Substitutions in a minibinder against a bacterial DUF4440 domain-containing protein

The site on this bacterial DUF4440 domain-containing protein mixes aromatic and aliphatic side chains with asparagines, histidines and a few charges. A binder must cover the nonpolar surface without stranding polar groups that lose their water. All structures and binding effects described here are computed rather than measured, and may be mistaken.

Target sequence: MKNRHVPALVPLLMALGLMADPLCAEIGTPDPSAAVLERDRLFWKAYNACDVKTMGEFFTEDVEFYHDKGGPTLGLASLVGSIKTNLCSNPNWRLRREAVDGTIRVFPLKKDNVVYGAILSGEHLFYVLENGKPESLDGRARFTHLWLLKDGAWSMARVFSYDHGPASDVR

Starting 66-residue minibinder: MSLEERIKEVYKKIIVVLEEVLAEAKKIIDENAEDDSEEMRELRKAYDDGMNLKNRLFIRVYGPPV

Modelled complex:
């Protein structure tokens, strides 16, 4: 009366007849640069919405964050806690992050021709959003992320924020 | 110590004080969540303003947490 167990192995055995071709290799190795760029887009969407739970899903358990002026934050619980407390605790004051066009670079990492990660770097701007005021440009920084691919999932393991300063002379 | 470092040290002290006093204000707000008196509206506004300042100074000293 409970669960009907259907052996999924029978369908998988039928699919094994196709894996001898070079086409299987192309299918099994998706473009890592495009995949990481999509994960990066989704992360910053969650960041800009202060969706702390979703942001936390983008990090490894042992994530390490290093800031050139603020120092390190080590571990998932500490990083998510800092985001919740120090960035996202008041809806009346937020940051909006925007990547600087043309600065994003992705460098896949391989061992024995198997992708295991990627380095993603670039520059971004931060804007202050405060209720009742126009959005204002706050600053500019460089970032570098180590993304790791494990069991088909991309997660950030090392996060570097550096070269923080005022935005360029657009003001 | 440079001027920038002296200012940053002042901001760190302000953050610590704000965290302590805002926690006290939050207790009163939570205990009186349905009170819409002028005094409670003023306290909620002051709490919001204090939280905004704390977060802004945190970002100035430590940067965004990501």
């Amino acid at each position: 009366m409970k669960n009907r167990h259907v052996p999924a192995l029978v369908p998988l055995l039928m699919a094994l007849g196709l894996m001898a071709d070079p086409l299987c290799a192309e299918i099994g190795t998706p473009d890592p640069s495009a995949a990481v760029l999509e994960r990066d887009r989704l992360f910053w969407k969650a960041y800009n919405a202060c969706d702390v739970k979703t942001m936390g899903e983008f990090f490894t358990e042992d994530v390490e964050f290093y800031h050139d002026k603020g120092g390190p934050t080590l571990g998932l619980a500490s990083l998510v806690g800092s985001i919740k407390t120090n960035l996202c605790s008041n809806p009346n004051w937020r940051l909006r992050r925007e990547a600087v066009d043309g600065t994003i670079r992705v460098f896949p990492l391989k061992k024995d021709n198997v992708v295991y990660g990627a380095i993603l770097s670039g520059e971004h701007l931060f804007y202050v959003l405060e209720n009742g005021k126009p959005e204002s440009l706050d600053g500019r920084a460089r970032f570098t992320h180590l993304w790791l691919l494990k069991d088909g999932a991309w997660s950030m393991a090392r996060v570097f924020s550096y070269d923080h300063g005022p935005a360029s002379d657009v003001r | 110590m440079s001027l920038e470092e002296r200012i940053k040290e002042v901001y760190k002290k302000i953050i610590v004080v704000l965290e302590e006093v805002l926690a006290e204000a939050k207790k009163i707000i939570d205990e009186n969540a349905e009170d819409d008196s002028e005094e409670m509206r003023e306290l909620r506004k002051a709490y919001d303003d204090g939280m905004n300042l704390k977060n802004r100074l945190f970002i100035r000293v430590y940067g965004p947490p990501v």

Residues belong to the binder unless identified as the target's. Each step modifies the best design so far, and substitutions carry forward only where stated.

Step 1. F58K and Y62W alter helix 2, and P64G the terminal loop, of a starting design with no reliably modelled binding position. With these introduced, predicted affinity falls. The variant cannot be placed reliably either, so contacts offer no explanation.

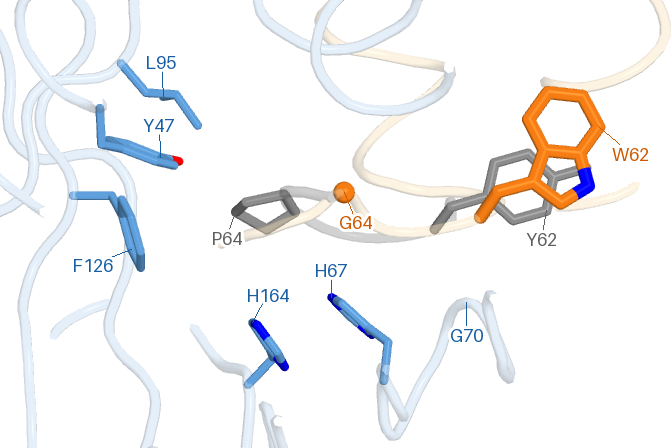
P64G and Y62W (old side chains gray, new orange) with target Y47, H67, G70 and F126 (blue). These views use one predicted model apiece and draw its polar contacts as dashes; a bond that most other predictions lack is treated as absent in the text.

Step 2. N55S shortens a helix 2 residue that has no established contacts. In the model, it renders the binder far stickier toward the target, and it is kept. A defined complex emerges, with S55 hydrogen-bonding to target N90 and resting against target W93. The smaller polar side chain probably fits this spot more easily.

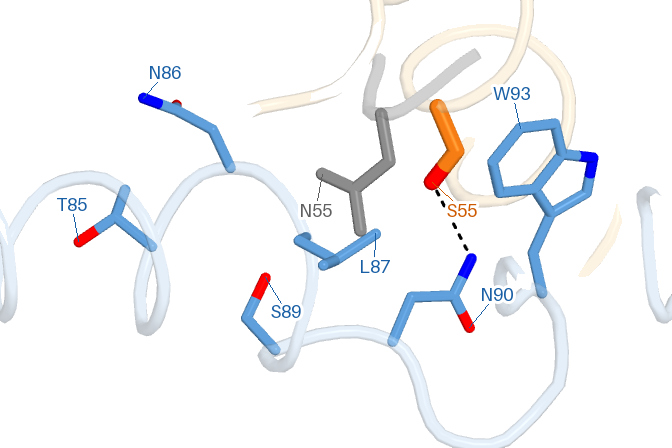
N55S with target N86, N90 and W93.

Step 3. M51Q, P64V and V66I replace residues touching, respectively, target N90; target H67, L95, F126 and H164; and target F43, W44, Y47 and I83. Once these are made, the binder is predicted to bind more loosely. I66 reaches additional nonpolar residues, but Q51 retains only its backbone bond and V64 leaves target H164. Lost backbone hydrogen bonds from Y62 to target G70 and P65 to target Y47 suggest a less well seated tail.

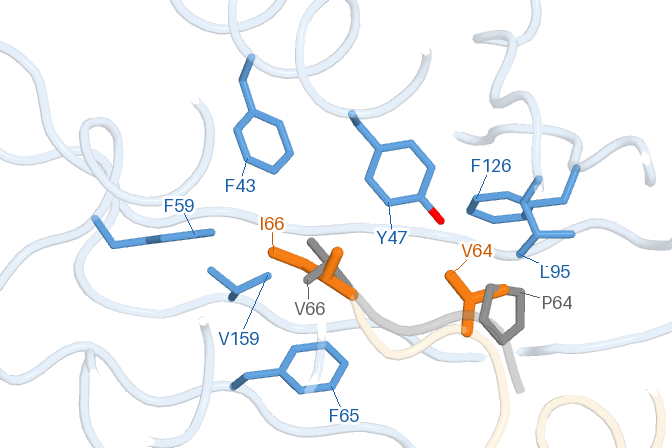
V66I and P64V with target F43, Y47, L95 and F126.

Step 4. K8E reverses a helix 1 charge near target K69, while S55K and I59L replace residues against target W93, with S55 also bonding to target N90. With these introduced, computed affinity drops sharply, and no dependable complex remains. Lysine may be too long for position 55, though its effect is not isolated.

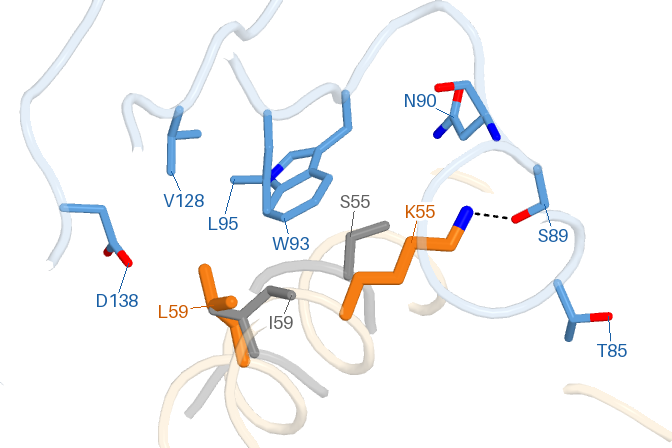
S55K and I59L with target N90, W93 and L95.

Step 5. R56L and I59D change residues lying on target W93, and G63N one that grazes target H67. In the model, they render the binder far less sticky, and its placement becomes uncertain. The cost of burying aspartate against an aromatic ring is one plausible cause.

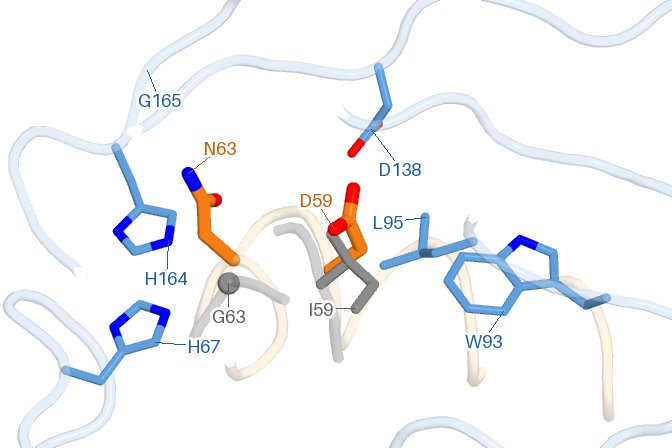
I59D and G63N with target H67, W93 and L95.

Step 6. V66I alone enlarges the last residue, which contacts target F43, W44, Y47 and I83. The variant is expected to bind about as before and is not kept. I66 exchanges target I83 for target F59, F65 and V159, but P64 leaves target H164 and P65 loses its bond to target Y47. These gains and losses may cancel.

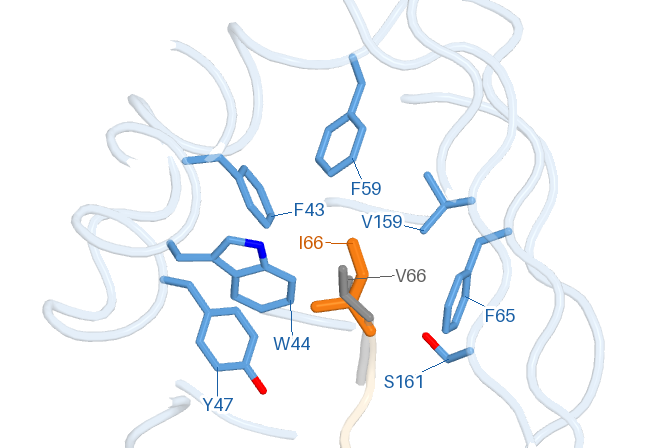
V66I with target F43, W44, Y47, F59, F65 and V159.

Step 7. K8L, R56Q, F58Q and Y62W replace neighbors of target K69, W93, N86 and G70, respectively. With these introduced, predicted affinity declines. Q58 hydrogen-bonds to target N86 and E4 pairs with target K69, but Q56 only brushes target W93 and W62 lacks the backbone bond to target G70. The losses apparently outweigh the new polar contacts.

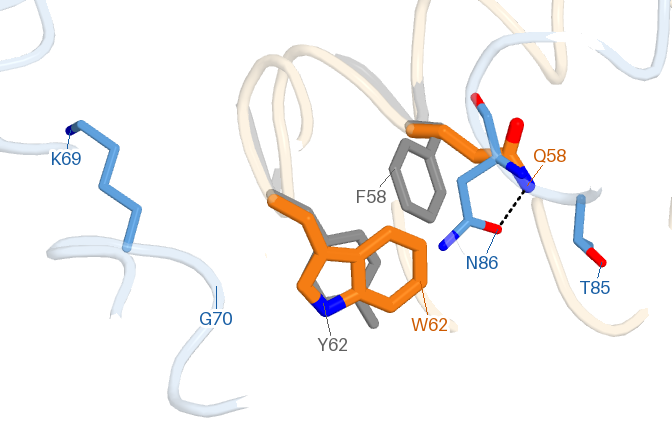
Y62W and F58Q with target K69, G70, T85 and N86.

Step 8. N52Y replaces a helix 2 asparagine that hydrogen-bonds to target N90 and lies against target W93. In the model, it renders the binder much less sticky, leaving no trustworthy binding position. The bulky ring probably cannot reproduce the amide's bond in the available space.

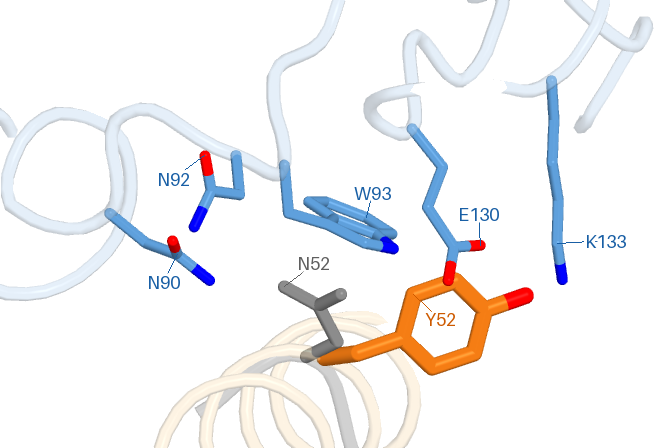
N52Y, laid onto the earlier design's pose, with target N90, N92, W93 and E130.

Step 9. G63M adds a side chain where the loop skims target H67. Once it is made, the binder is predicted to hold more loosely. M63 hardly reaches target N86, and Y62 loses its backbone bonds to target H67 and G70, despite gains elsewhere with target K69 and E130. Glycine may allow a turn that methionine disfavors.

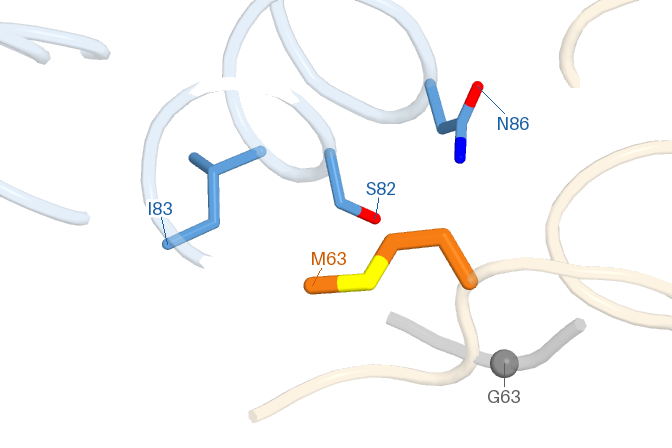
G63M, with the old binder laid onto the new pose, and target S82, I83 and N86.

Step 10. D48N, S55N, R56Q and F58L alter helix 2 residues facing target N92, N90, W93 and N86, respectively. With these introduced, computed affinity falls. N48 bonds to target N92, and N55 to target N86 and N90, so asparagine can be accommodated at 55. However, Q56 scarcely meets target W93, and backbone bonds from M51 to target N90 and Y62 to target G70 disappear, which may explain the decline.

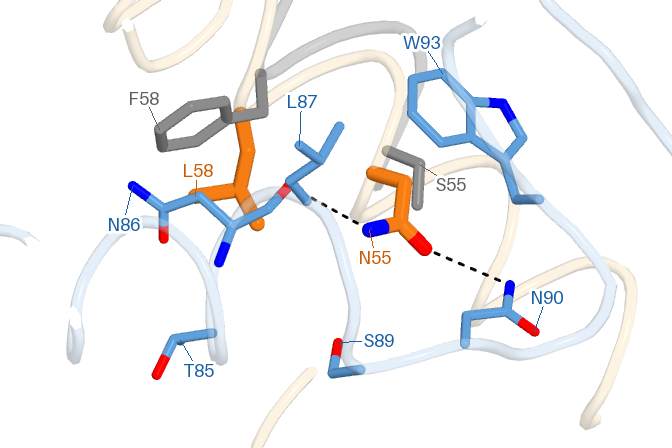
S55N and F58L with target N86, N90 and W93.

Step 11. F58R, Y62L and V66I replace residues contacting, respectively, target N86, target H67 and G70, and the aromatic cluster around target W44. The variant is predicted to bind more tightly and is carried forward. R58 bonds to the backbone of target T85, while L62 preserves its backbone bonds and reaches target N86. I66 packs more widely and gains a backbone bond to target S161, and E4 pairs with target K69. Since V66I alone is neutral, the benefit probably requires one or both accompanying substitutions.

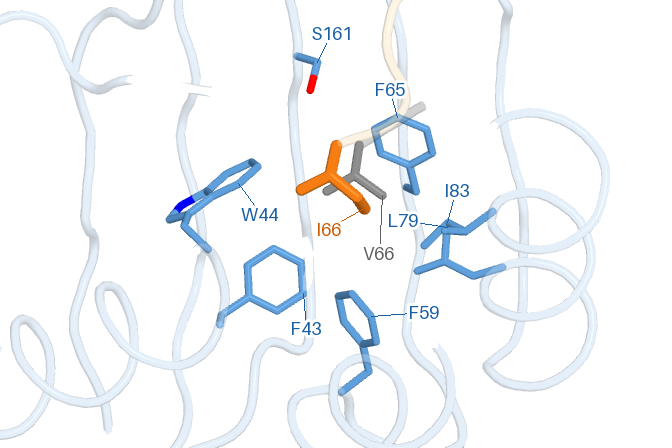
V66I with target F43, W44, F59, F65, L79, I83 and S161.

Step 12. R58Y, I59L and L62R change residues touching, respectively, target T85 and N86; target W93 and L95; and target H67, G70 and N86. With these introduced, predicted affinity decreases. L59 keeps the same partners, and Y58 bonds to target N86 instead of T85. R62 loses contact with target N86 and the backbone bond to target G70, suggesting that a nonpolar residue suits position 62 better.

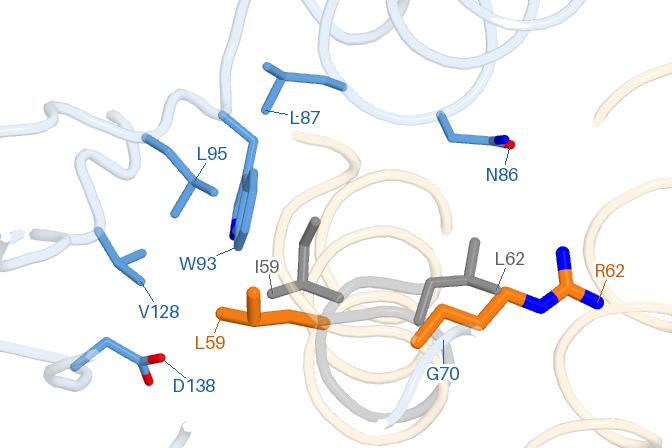
L62R and I59L with target G70, N86, W93 and L95.

Step 13. L62F, P64V and P65E replace the leucine beside target G70 and two prolines, P64 on target L95, F126 and H164, and P65 at target Y47 and L87. In the model, they render the binder stickier, and all are kept. F62 rests on target N86, and V64 takes over target Y47 and L87. E65 bonds to target H67 and S161 and lies against target F126 and H164, although near the like-charged target D138. Removing the prolines plausibly lets the tail shift into a better fit.

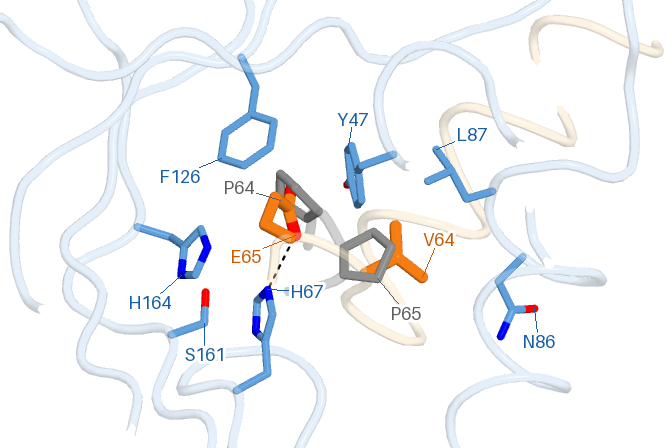
P65E and P64V with target Y47, H67, L87, F126 and H164.

Step 14. K8E removes a lysine bonded to the backbone of target K69, G63S replaces a glycine in faint contact with target F65, H67 and G70, and E65D shortens the acid bonded to target H67. Once these are made, the binder is expected to bind more loosely. E8 has no stable partner, although S63 packs more closely and D65 bonds to target H67 and H164. The lost helix 1 contact or reduced loop flexibility could be responsible.

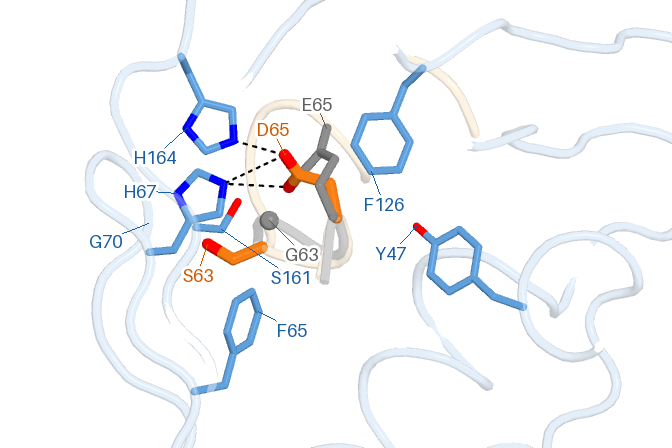
E65D and G63S with target F65, H67, F126 and H164.

Step 15. E24D shortens a helix 1 residue with no lasting target contact. With it introduced, predicted affinity holds steady, and it is not retained. D24 also lacks a target partner, which likely explains the indifference.

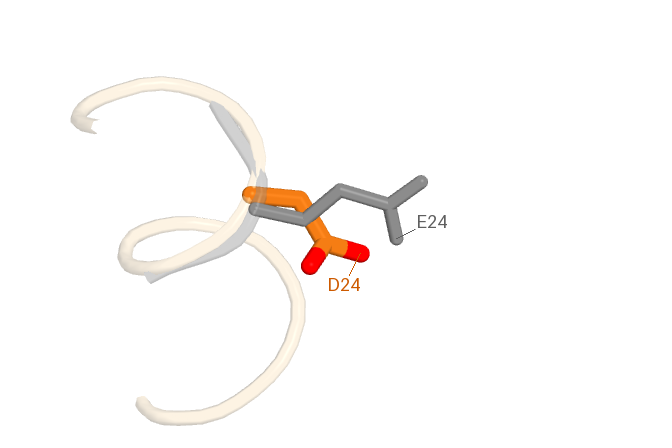
E24D, with no target residue near enough to draw.

Step 16. K8R and I59V modify contacts with target K69 and with target W93 and L95, while A23K and K54L change residues without steady target partners. In the model, they render the binder stickier, and all carry forward. R8 keeps the bond to target K69 and adds packing, and V59 retains its partners. N52 gains a bond to target E130, while R58 switches its bonding from target N86 to target T85 and S89. These polar contacts may help, but no single substitution can be credited.

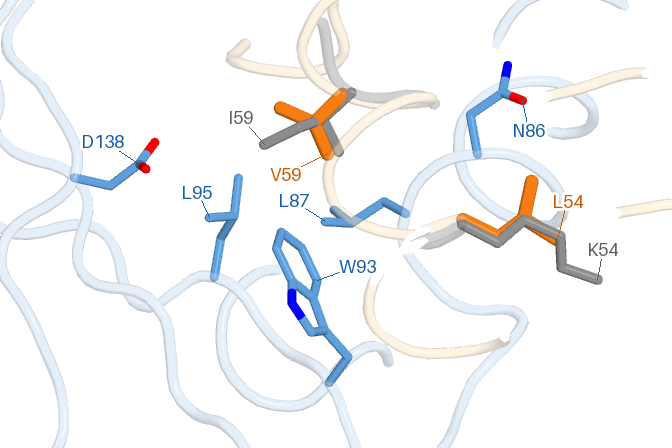
I59V and K54L with target N86, W93 and L95.

Step 17. R6K and V17I alter helix 1 residues outside the interface, and V61I one that grazes target K69 and G70. The variant is predicted to bind much as before and is set aside. I61 remains peripheral, and the loss of the salt bridge between R60 and target D138 has no evident cost.

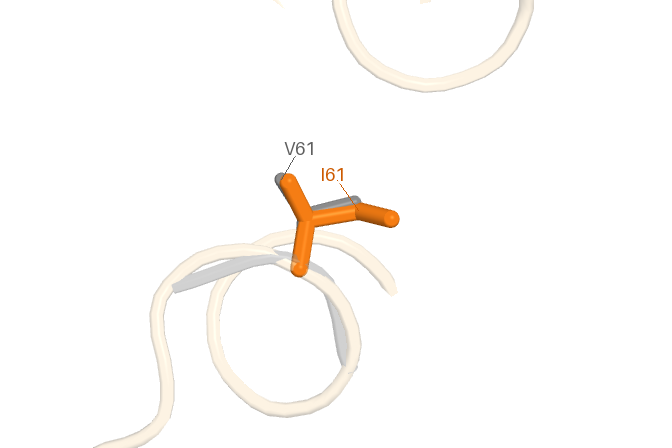
V61I, with no target residue close enough to show.

Step 18. N52M, R58Q, V64W and E65M replace residues hydrogen-bonded, respectively, to target N90 and E130; target T85 and S89; target Y47; and target H67 and S161. With these introduced, computed affinity falls steeply, and the complex is no longer reliably defined. Lost polar bonds and crowding by tryptophan are both plausible causes.

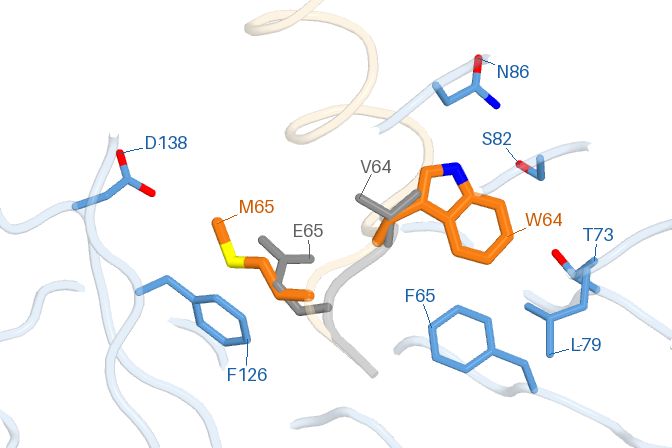
V64W and E65M with target F65, L79, N86 and F126.

The best design overall comes from step 16. It has a confidently modelled interface and is predicted to bind far better than the start, from which it differs by K8R, A23K, K54L, N55S, F58R, I59V, Y62F, P64V, P65E and V66I.

Final sequence: MSLEERIREVYKKIIVVLEEVLKEAKKIIDENAEDDSEEMRELRKAYDDGMNLLSRLRVRVFGVEI

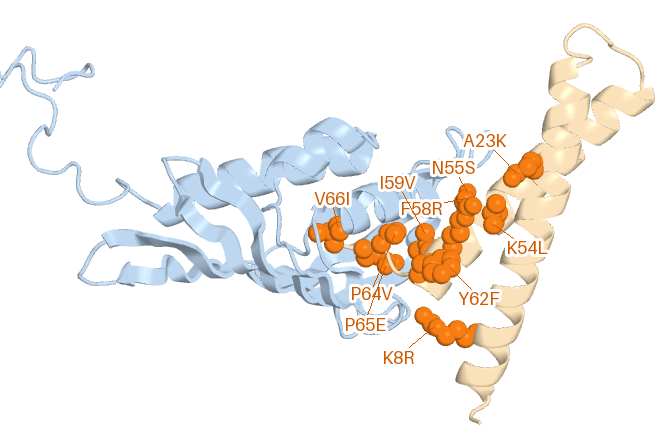
The final complex, with the target pale blue, the binder pale orange and side chains that differ from the start as orange spheres.

The predictions favor compact polar residues where helix 2 meets target N90 and W93. Asparagine at 52 and serine at 55 have the clearest support, each from a single substitution. Combined substitutions suggest an aliphatic residue at 59 against target W93 and L95, and arginines at 56, 58 and 8 to reach target W93, T85 and K69, respectively.

Toward the tail, the predictions favor nonpolar residues at 62 and 64, glycine at 63, glutamate at 65 beside target H67, and a branched aliphatic residue at 66 in the target's aromatic cluster. They disfavor bulk at 52 and 63 and, less certainly, long or large side chains at 55 and 64, charge at 59 and 62, and an acid at 8. Added side-chain contacts tend not to improve predicted binding when the tail loses backbone hydrogen bonds without forming replacements.